Biochemist: The target is a transcription elongation factor from Rhodobacterales: MDKQALKAAMLALEAAELQEAREHYEAYLQESRLAENEPHERDEMASARIAADLAHGFDAPIHDHEAKIMALRDMDFAPRDSVGPGAVVSWNGRNFVVAVATQRFEVDGETYMGISMDSPVYRKIDGLAAGETFEMNGIEITLDRVV

The starting minibinder is: SKEAEKDLKKMVEILKEVLEEYKEYIIWNEFTDALKLELLVKTLDKAKAQGIKISEENVERLKEIIVEEVEKILG

Structure prediction before any mutation:
Amino acid sequence: MDKQALKAAMLALEAAELQEAREHYEAYLQESRLAENEPHERDEMASARIAADLAHGFDAPIHDHEAKIMALRDMDFAPRDSVGPGAVVSWNGRNFVVAVATQRFEVDGETYMGISMDSPVYRKIDGLAAGETFEMNGIEITLDRVV
Amino acid sequence: SKEAEKDLKKMVEILKEVLEEYKEYIIWNEFTDALKLELLVKTLDKAKAQGIKISEENVERLKEIIVEEVEKILG
């Protein structure tokens, strides 16, 4: 397993999400400002207000993705024997990277998903080794891999 | 209005497609205000691309529906 490739893939994914959020912010901000310089009908004023609300709504996602990128850059992805920051963990045919929350992504034909240290499942698996178990929703689960 | 309700139904169908993409994210990670806003904007962006008219009323209703749908996913 190439854990540096996983870190690079997660950084690229979050950078793309950040760029998308910034592009949406800029587009809606520009749309909201079209009304400032001309007299406008009621429908045009409502559309501009919706665009302003949407632009304002992107502030939180932008900040969130910026924080994830900073956290990933500072994180040690060296191989580990127990669950903690930078670990790759597997159960029930699923692969997770203990880092930041992400969508699913693929590296070398294998699918992964980022989970954060603030997630409910992290509280249950923190410090566990491969072969150890945890409970989720009344179901006992065995960690198949910790790297 | 009847047109606004028809538009809202289309937006909700789009939201369900977006939520299917985020289902595992929601199950295994935290549902945050940042994620809620991202789901809203992705849904509205797709609705605009399909020519669906966006009204202020339906945006506010969609915000409430996002929370309801996420609660169903989480049980």

Structural biologist: Every structure and binding outcome here is a computed prediction, not a measurement.

Biochemist: Consider Y25F+N29D. Binder Y25 hydrogen-bonds to target K68 and rests on A101 and T102. Binder N29 touches target A101 and I115 and hydrogen-bonds to the G114 and S116 backbone. Does this mutant raise, lower or preserve binding?

Structural biologist: It lowers predicted binding. F25 cannot bond to K68, and D29 bonds to S116 but not G114. Either loss could matter.

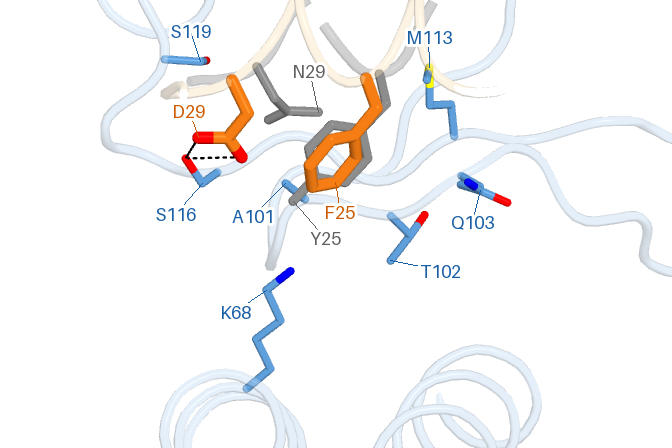
Y25F+N29D near target K68, A101 and S116, with old side chains gray, new ones orange and target residues blue. Only one of the repeated predictions is pictured each time, with dashes for its possible hydrogen bonds; only those that persist from model to model count as bonds in the text.

Biochemist: With Y25L+N29L, at those same contacts, does the binder become less sticky?

Structural biologist: Yes, far less in the model, with no reliable placement on the target. Losing both the ring and the hydrogen-bonding amide may be responsible.

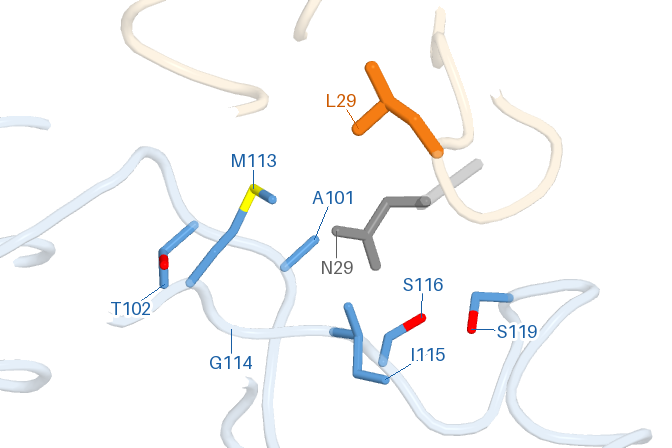
N29L near target A101, G114 and S116.

Biochemist: Is N29V alone, replacing that backbone-bonding amide, a better binder than the incumbent?

Structural biologist: No, a poorer one by prediction. V29 lies against target A101, M113 and I115, but its side chain cannot hydrogen-bond. Greasy contact apparently cannot replace asparagine's bonds.

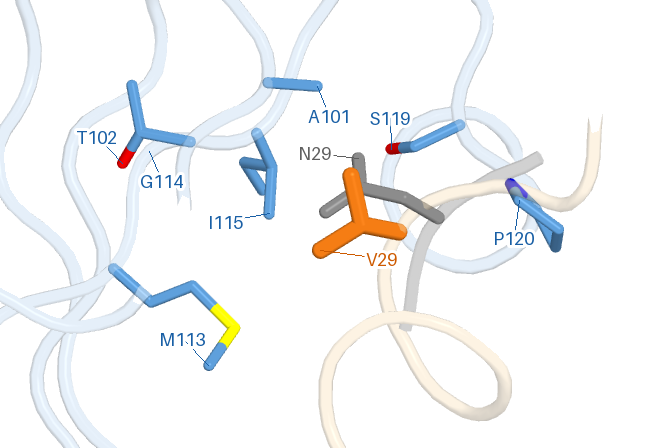
N29V near target A101, M113 and I115.

Biochemist: Binder Y22 leans on target Q103, and binder V41 on target F58. Should Y22L+V41I bind worse?

Structural biologist: Yes, it is expected to. I41 additionally reaches target H24, Y28 and L54, but L22 finds no lasting partner, which may outweigh that.

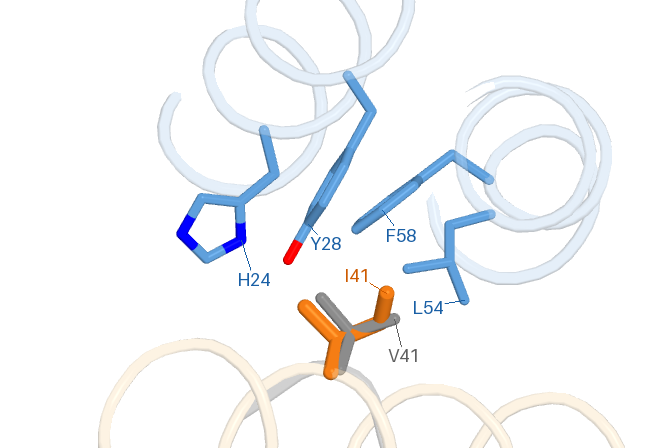
V41I near target H24, Y28, L54 and F58.

Biochemist: Binder W28 sits against target W91, F96 and V121, and binder E30 near the like-charged target D118. What does W28R+E30Y do to binding?

Structural biologist: The prediction drops. Y30 hydrogen-bonds to target R123 and the D118 backbone, but R28 brings positive charge to a hydrophobic patch beside target R94, a plausible cost.

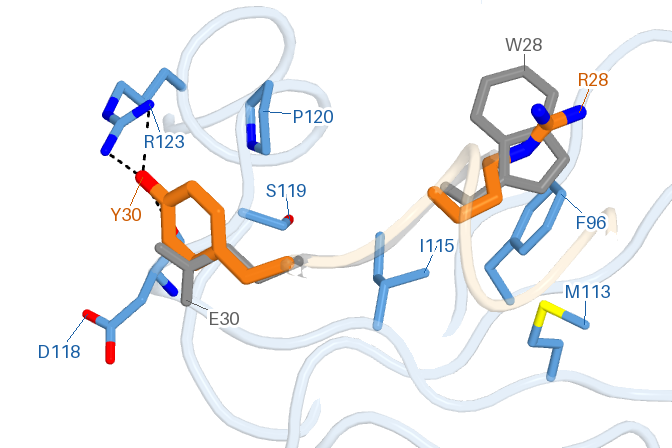
W28R+E30Y near target F96, D118 and R123.

Biochemist: N29V+S55T changes the backbone-bonding asparagine and binder S55, which grazes target I50. Is it less sticky?

Structural biologist: Yes, as modelled. T55 still only grazes I50. V29 makes a backbone bond to target S119, but the G114 and S116 bonds go, the likely cause given N29V alone.

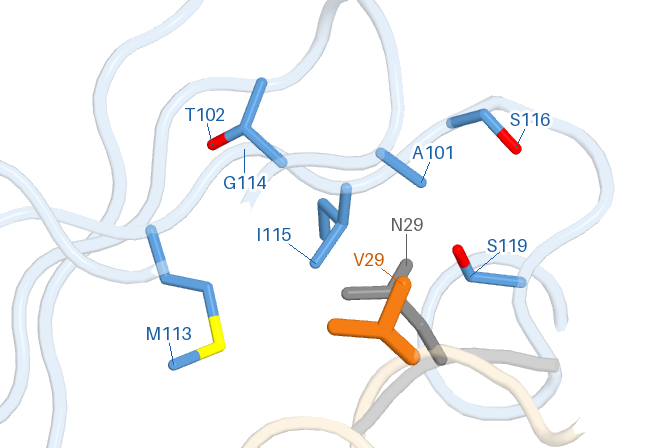
N29V near target G114, S116 and S119.

Biochemist: Binder A34 rests on target A60 and D64. Does A34S make a better binder?

Structural biologist: Yes, it is predicted to, and becomes the incumbent. S34 touches target P61 and hydrogen-bonds to D64 and the A60 backbone. A hydroxyl seems to satisfy these polar groups while adding little bulk.

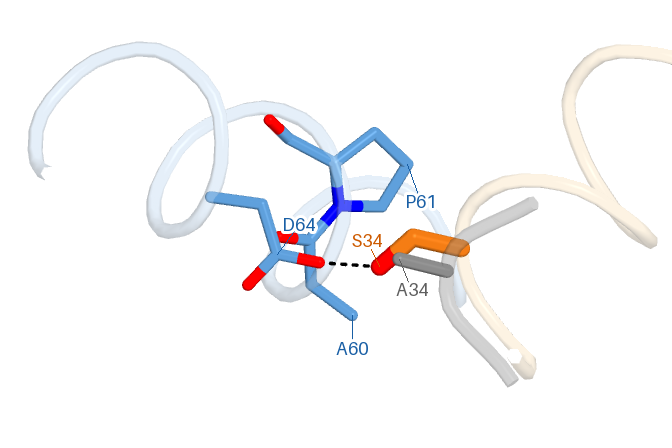
A34S near target A60, P61 and D64.

Biochemist: S34E+E38L replaces that serine and binder E38, which touches target P61 and bonds to H65 near the acidic E17. Should it bind worse?

Structural biologist: Yes, worse in the model. E34 merely brushes target A60, and L38 has no stable contact. Both positions lose hydrogen bonds, and glutamate probably suits the acidic D64 poorly.

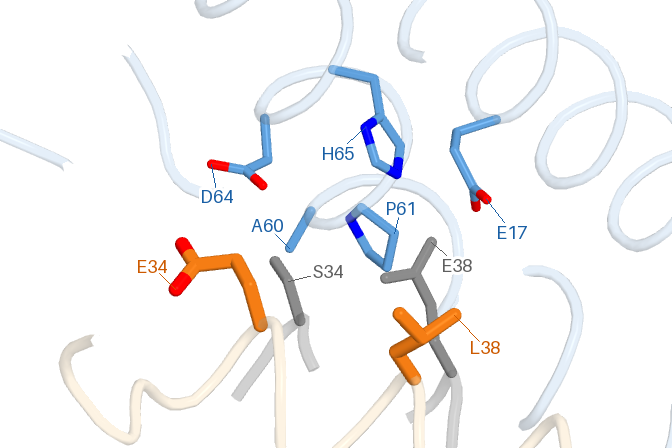
S34E+E38L near target E17, A60, D64 and H65.

Biochemist: Binder Y22 contacts target Q103, and binder E30 lies against target D118. Does Y22H+E30V raise, lower or preserve binding?

Structural biologist: It lowers predicted binding sharply. No trustworthy pose emerges, so contacts cannot tell us why.

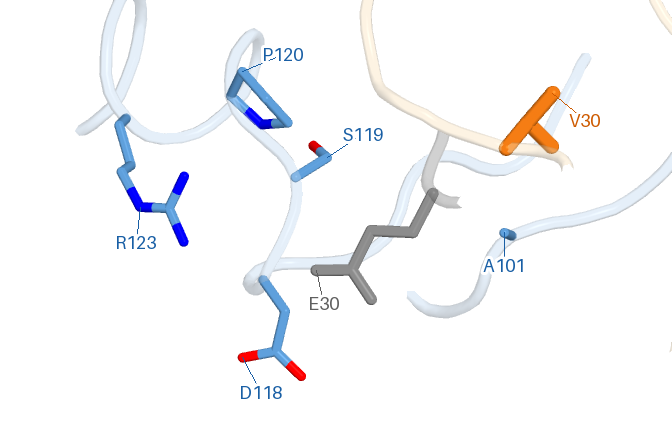
E30V near target D118, S119 and P120.

Biochemist: E30D+L37F shortens that acid and changes binder L37, which covers target G57, F58 and P61. Is it less sticky?

Structural biologist: No, stickier by prediction, so it is the new incumbent. D30 only skims target D118 to P120, while F37 keeps leucine's partners and adds L54. The ring plausibly fills the space that G57, lacking a side chain, leaves open.

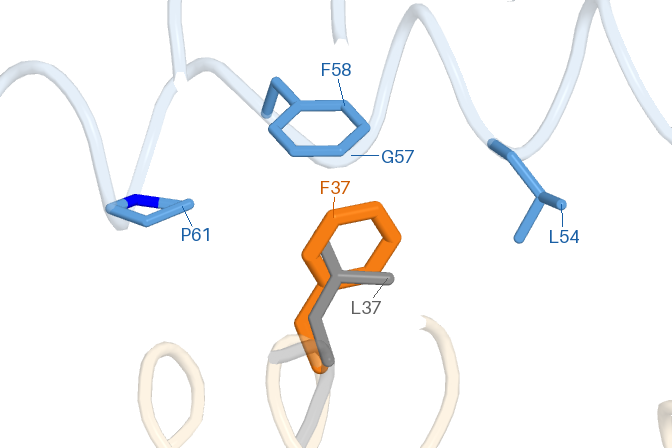
L37F near target L54, G57, F58 and P61.

Biochemist: Binder Y25 now rests on target A101 and T102 without bonding to K68, and binder I54 grazes target I50. Is Y25F+I54L a better binder?

Structural biologist: No, they are predicted to be on par, and the incumbent stays. F25 keeps those contacts and adds target Q103, while L54 remains peripheral. The hydroxyl appears dispensable here.

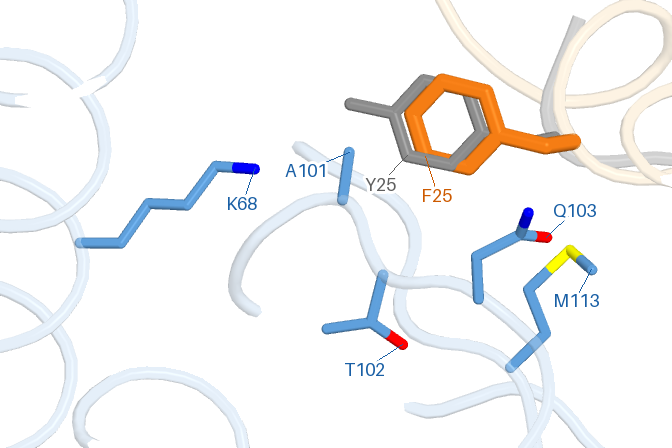
Y25F near target A101, T102 and Q103.

Biochemist: Binder D30 skims target D118, S119 and P120. Should D30E bind worse?

Structural biologist: No, about the same in the model, so D30 stays. E30 lies against the like-charged D118 again. Since this reversal changes little, L37F probably supplied the earlier gain.

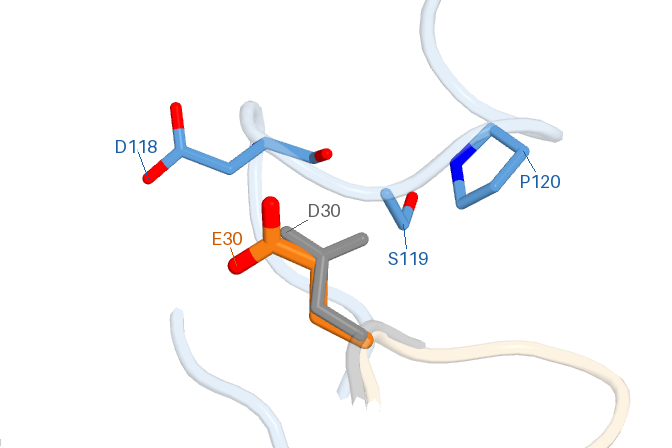
D30E near target D118, S119 and P120.

Biochemist: Consider Y22R+D30I, replacing the ring on target Q103 and the acid by target D118. Which way does binding move?

Structural biologist: Far down, by prediction, with no dependable pose. As with Y22H+E30V, both the tyrosine and the acid are gone, so neither can be singled out.

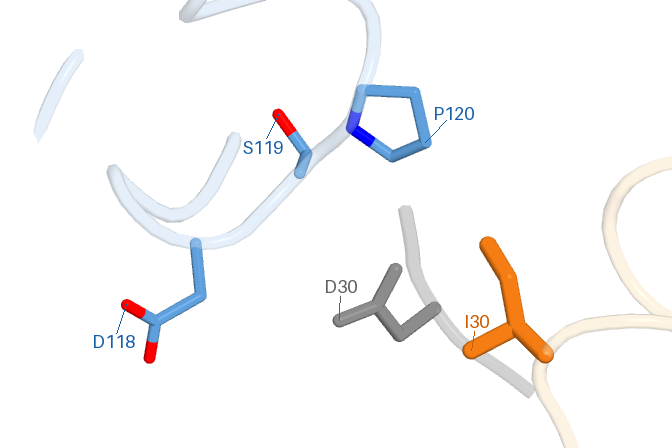
D30I, laid onto the incumbent's pose, near target D118, S119 and P120.

Biochemist: Binder F37 covers target L54, G57, F58 and P61, and binder S55 grazes target I50. Is F37Y+S55M less sticky?

Structural biologist: Yes, much less, as computed. Y37 hydrogen-bonds to the target's D53 and L54 backbone but leaves P61, and M55 stays marginal. The hydroxyl may displace the ring, though the contacts hardly explain so large a drop.

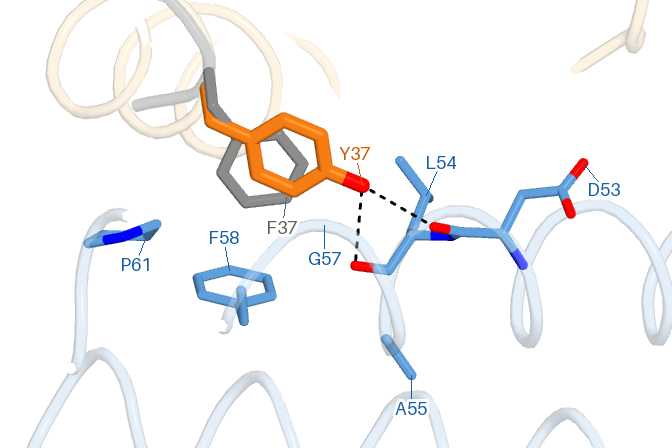
F37Y near target D53, L54, G57 and P61.

Biochemist: Binder W28 touches target W91, F96, V121 and M136, and binder E38 sits near the acidic target E17. Is W28L+E38K a better binder?

Structural biologist: Yes, the model prefers it, making it the incumbent. L28 retains F96 and V121. K38 forms a salt bridge with E17, touches target P61 and hydrogen-bonds to H65. Turning repulsion into attraction probably helps, though neither substitution appears alone.

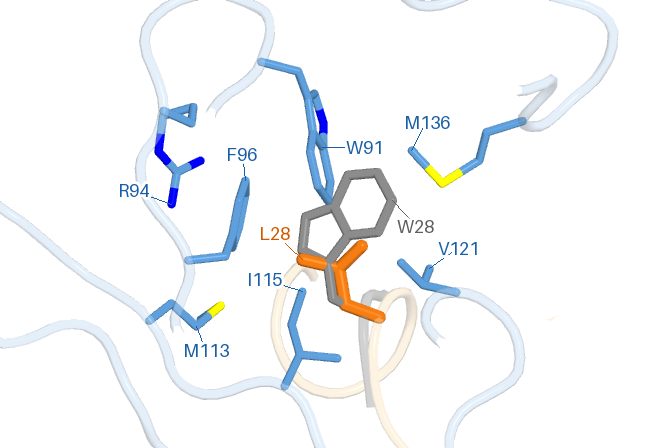
W28L near target W91, F96, V121 and M136.

Biochemist: Binder N29 touches target A101 and bonds to the G114 and S116 backbone, and binder D30 lies against target D118. Should N29V+D30Q bind worse?

Structural biologist: Yes, far worse by prediction. V29 scarcely reaches target M113, and Q30 bonds to the D118 backbone. The binder shifts, losing its Y22 contact with target Q103 and its E24 salt bridge to target R94. Asparagine's bonds may help hold it in register.

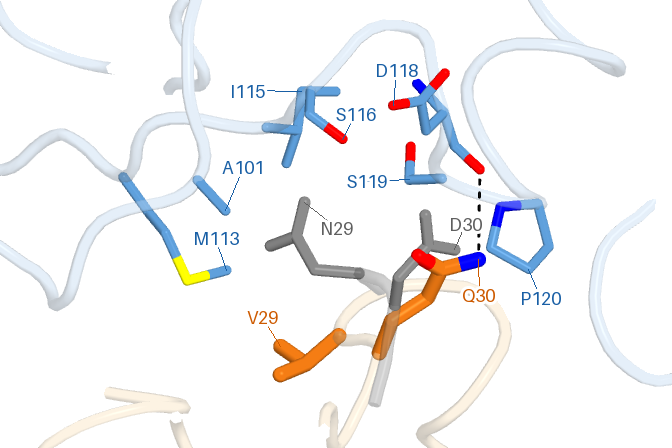
N29V+D30Q near target M113, S116, D118 and P120.

Biochemist: Which design is best overall?

Structural biologist: The one carrying W28L+E30D+A34S+L37F+E38K, predicted to bind far better than the start, with a confidently modelled interface: SKEAEKDLKKMVEILKEVLEEYKEYIILNDFTDSLKFKLLVKTLDKAKAQGIKISEENVERLKEIIVEEVEKILG

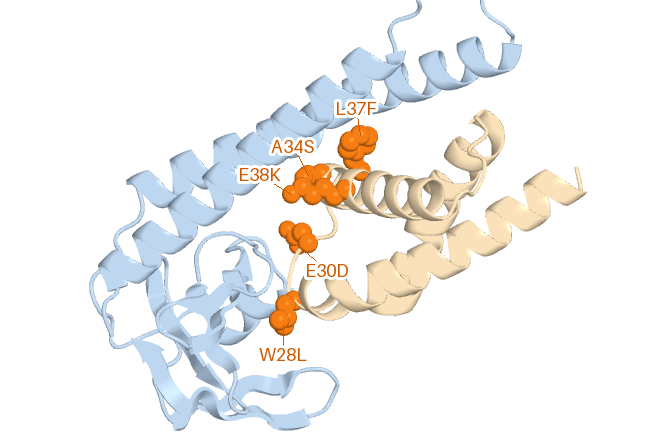
The final complex, with the target pale blue, the binder pale orange and side chains that differ from the start as orange spheres.

Biochemist: What does this target want from a binder?

Structural biologist: Along the target's helices, the predictions favor a small hydrogen-bonding residue at binder position 34 for D64, phenylalanine at 37 over L54, G57, F58 and P61, and probably lysine at 38 for E17 and H65. Binder V41 and L44 extend the hydrophobic contact, while binder D45, K48 and E56 make polar links to target H24 and Y28, E31, and R49, respectively.

Across the target's strands and loops, they favor asparagine at binder position 29 for the G114 and S116 backbone, an aromatic ring at 25 over A101 and T102, and a hydrophobic residue at 28 against F96 and V121. Binder E24 pairs with target R94 and R104.

The clearest thing to avoid is replacing N29. Losing Y22 or the acid at 30, or introducing R28, E34, Y37 or L38, also goes with weaker predicted binding, but only in paired substitutions, so those cautions are less certain.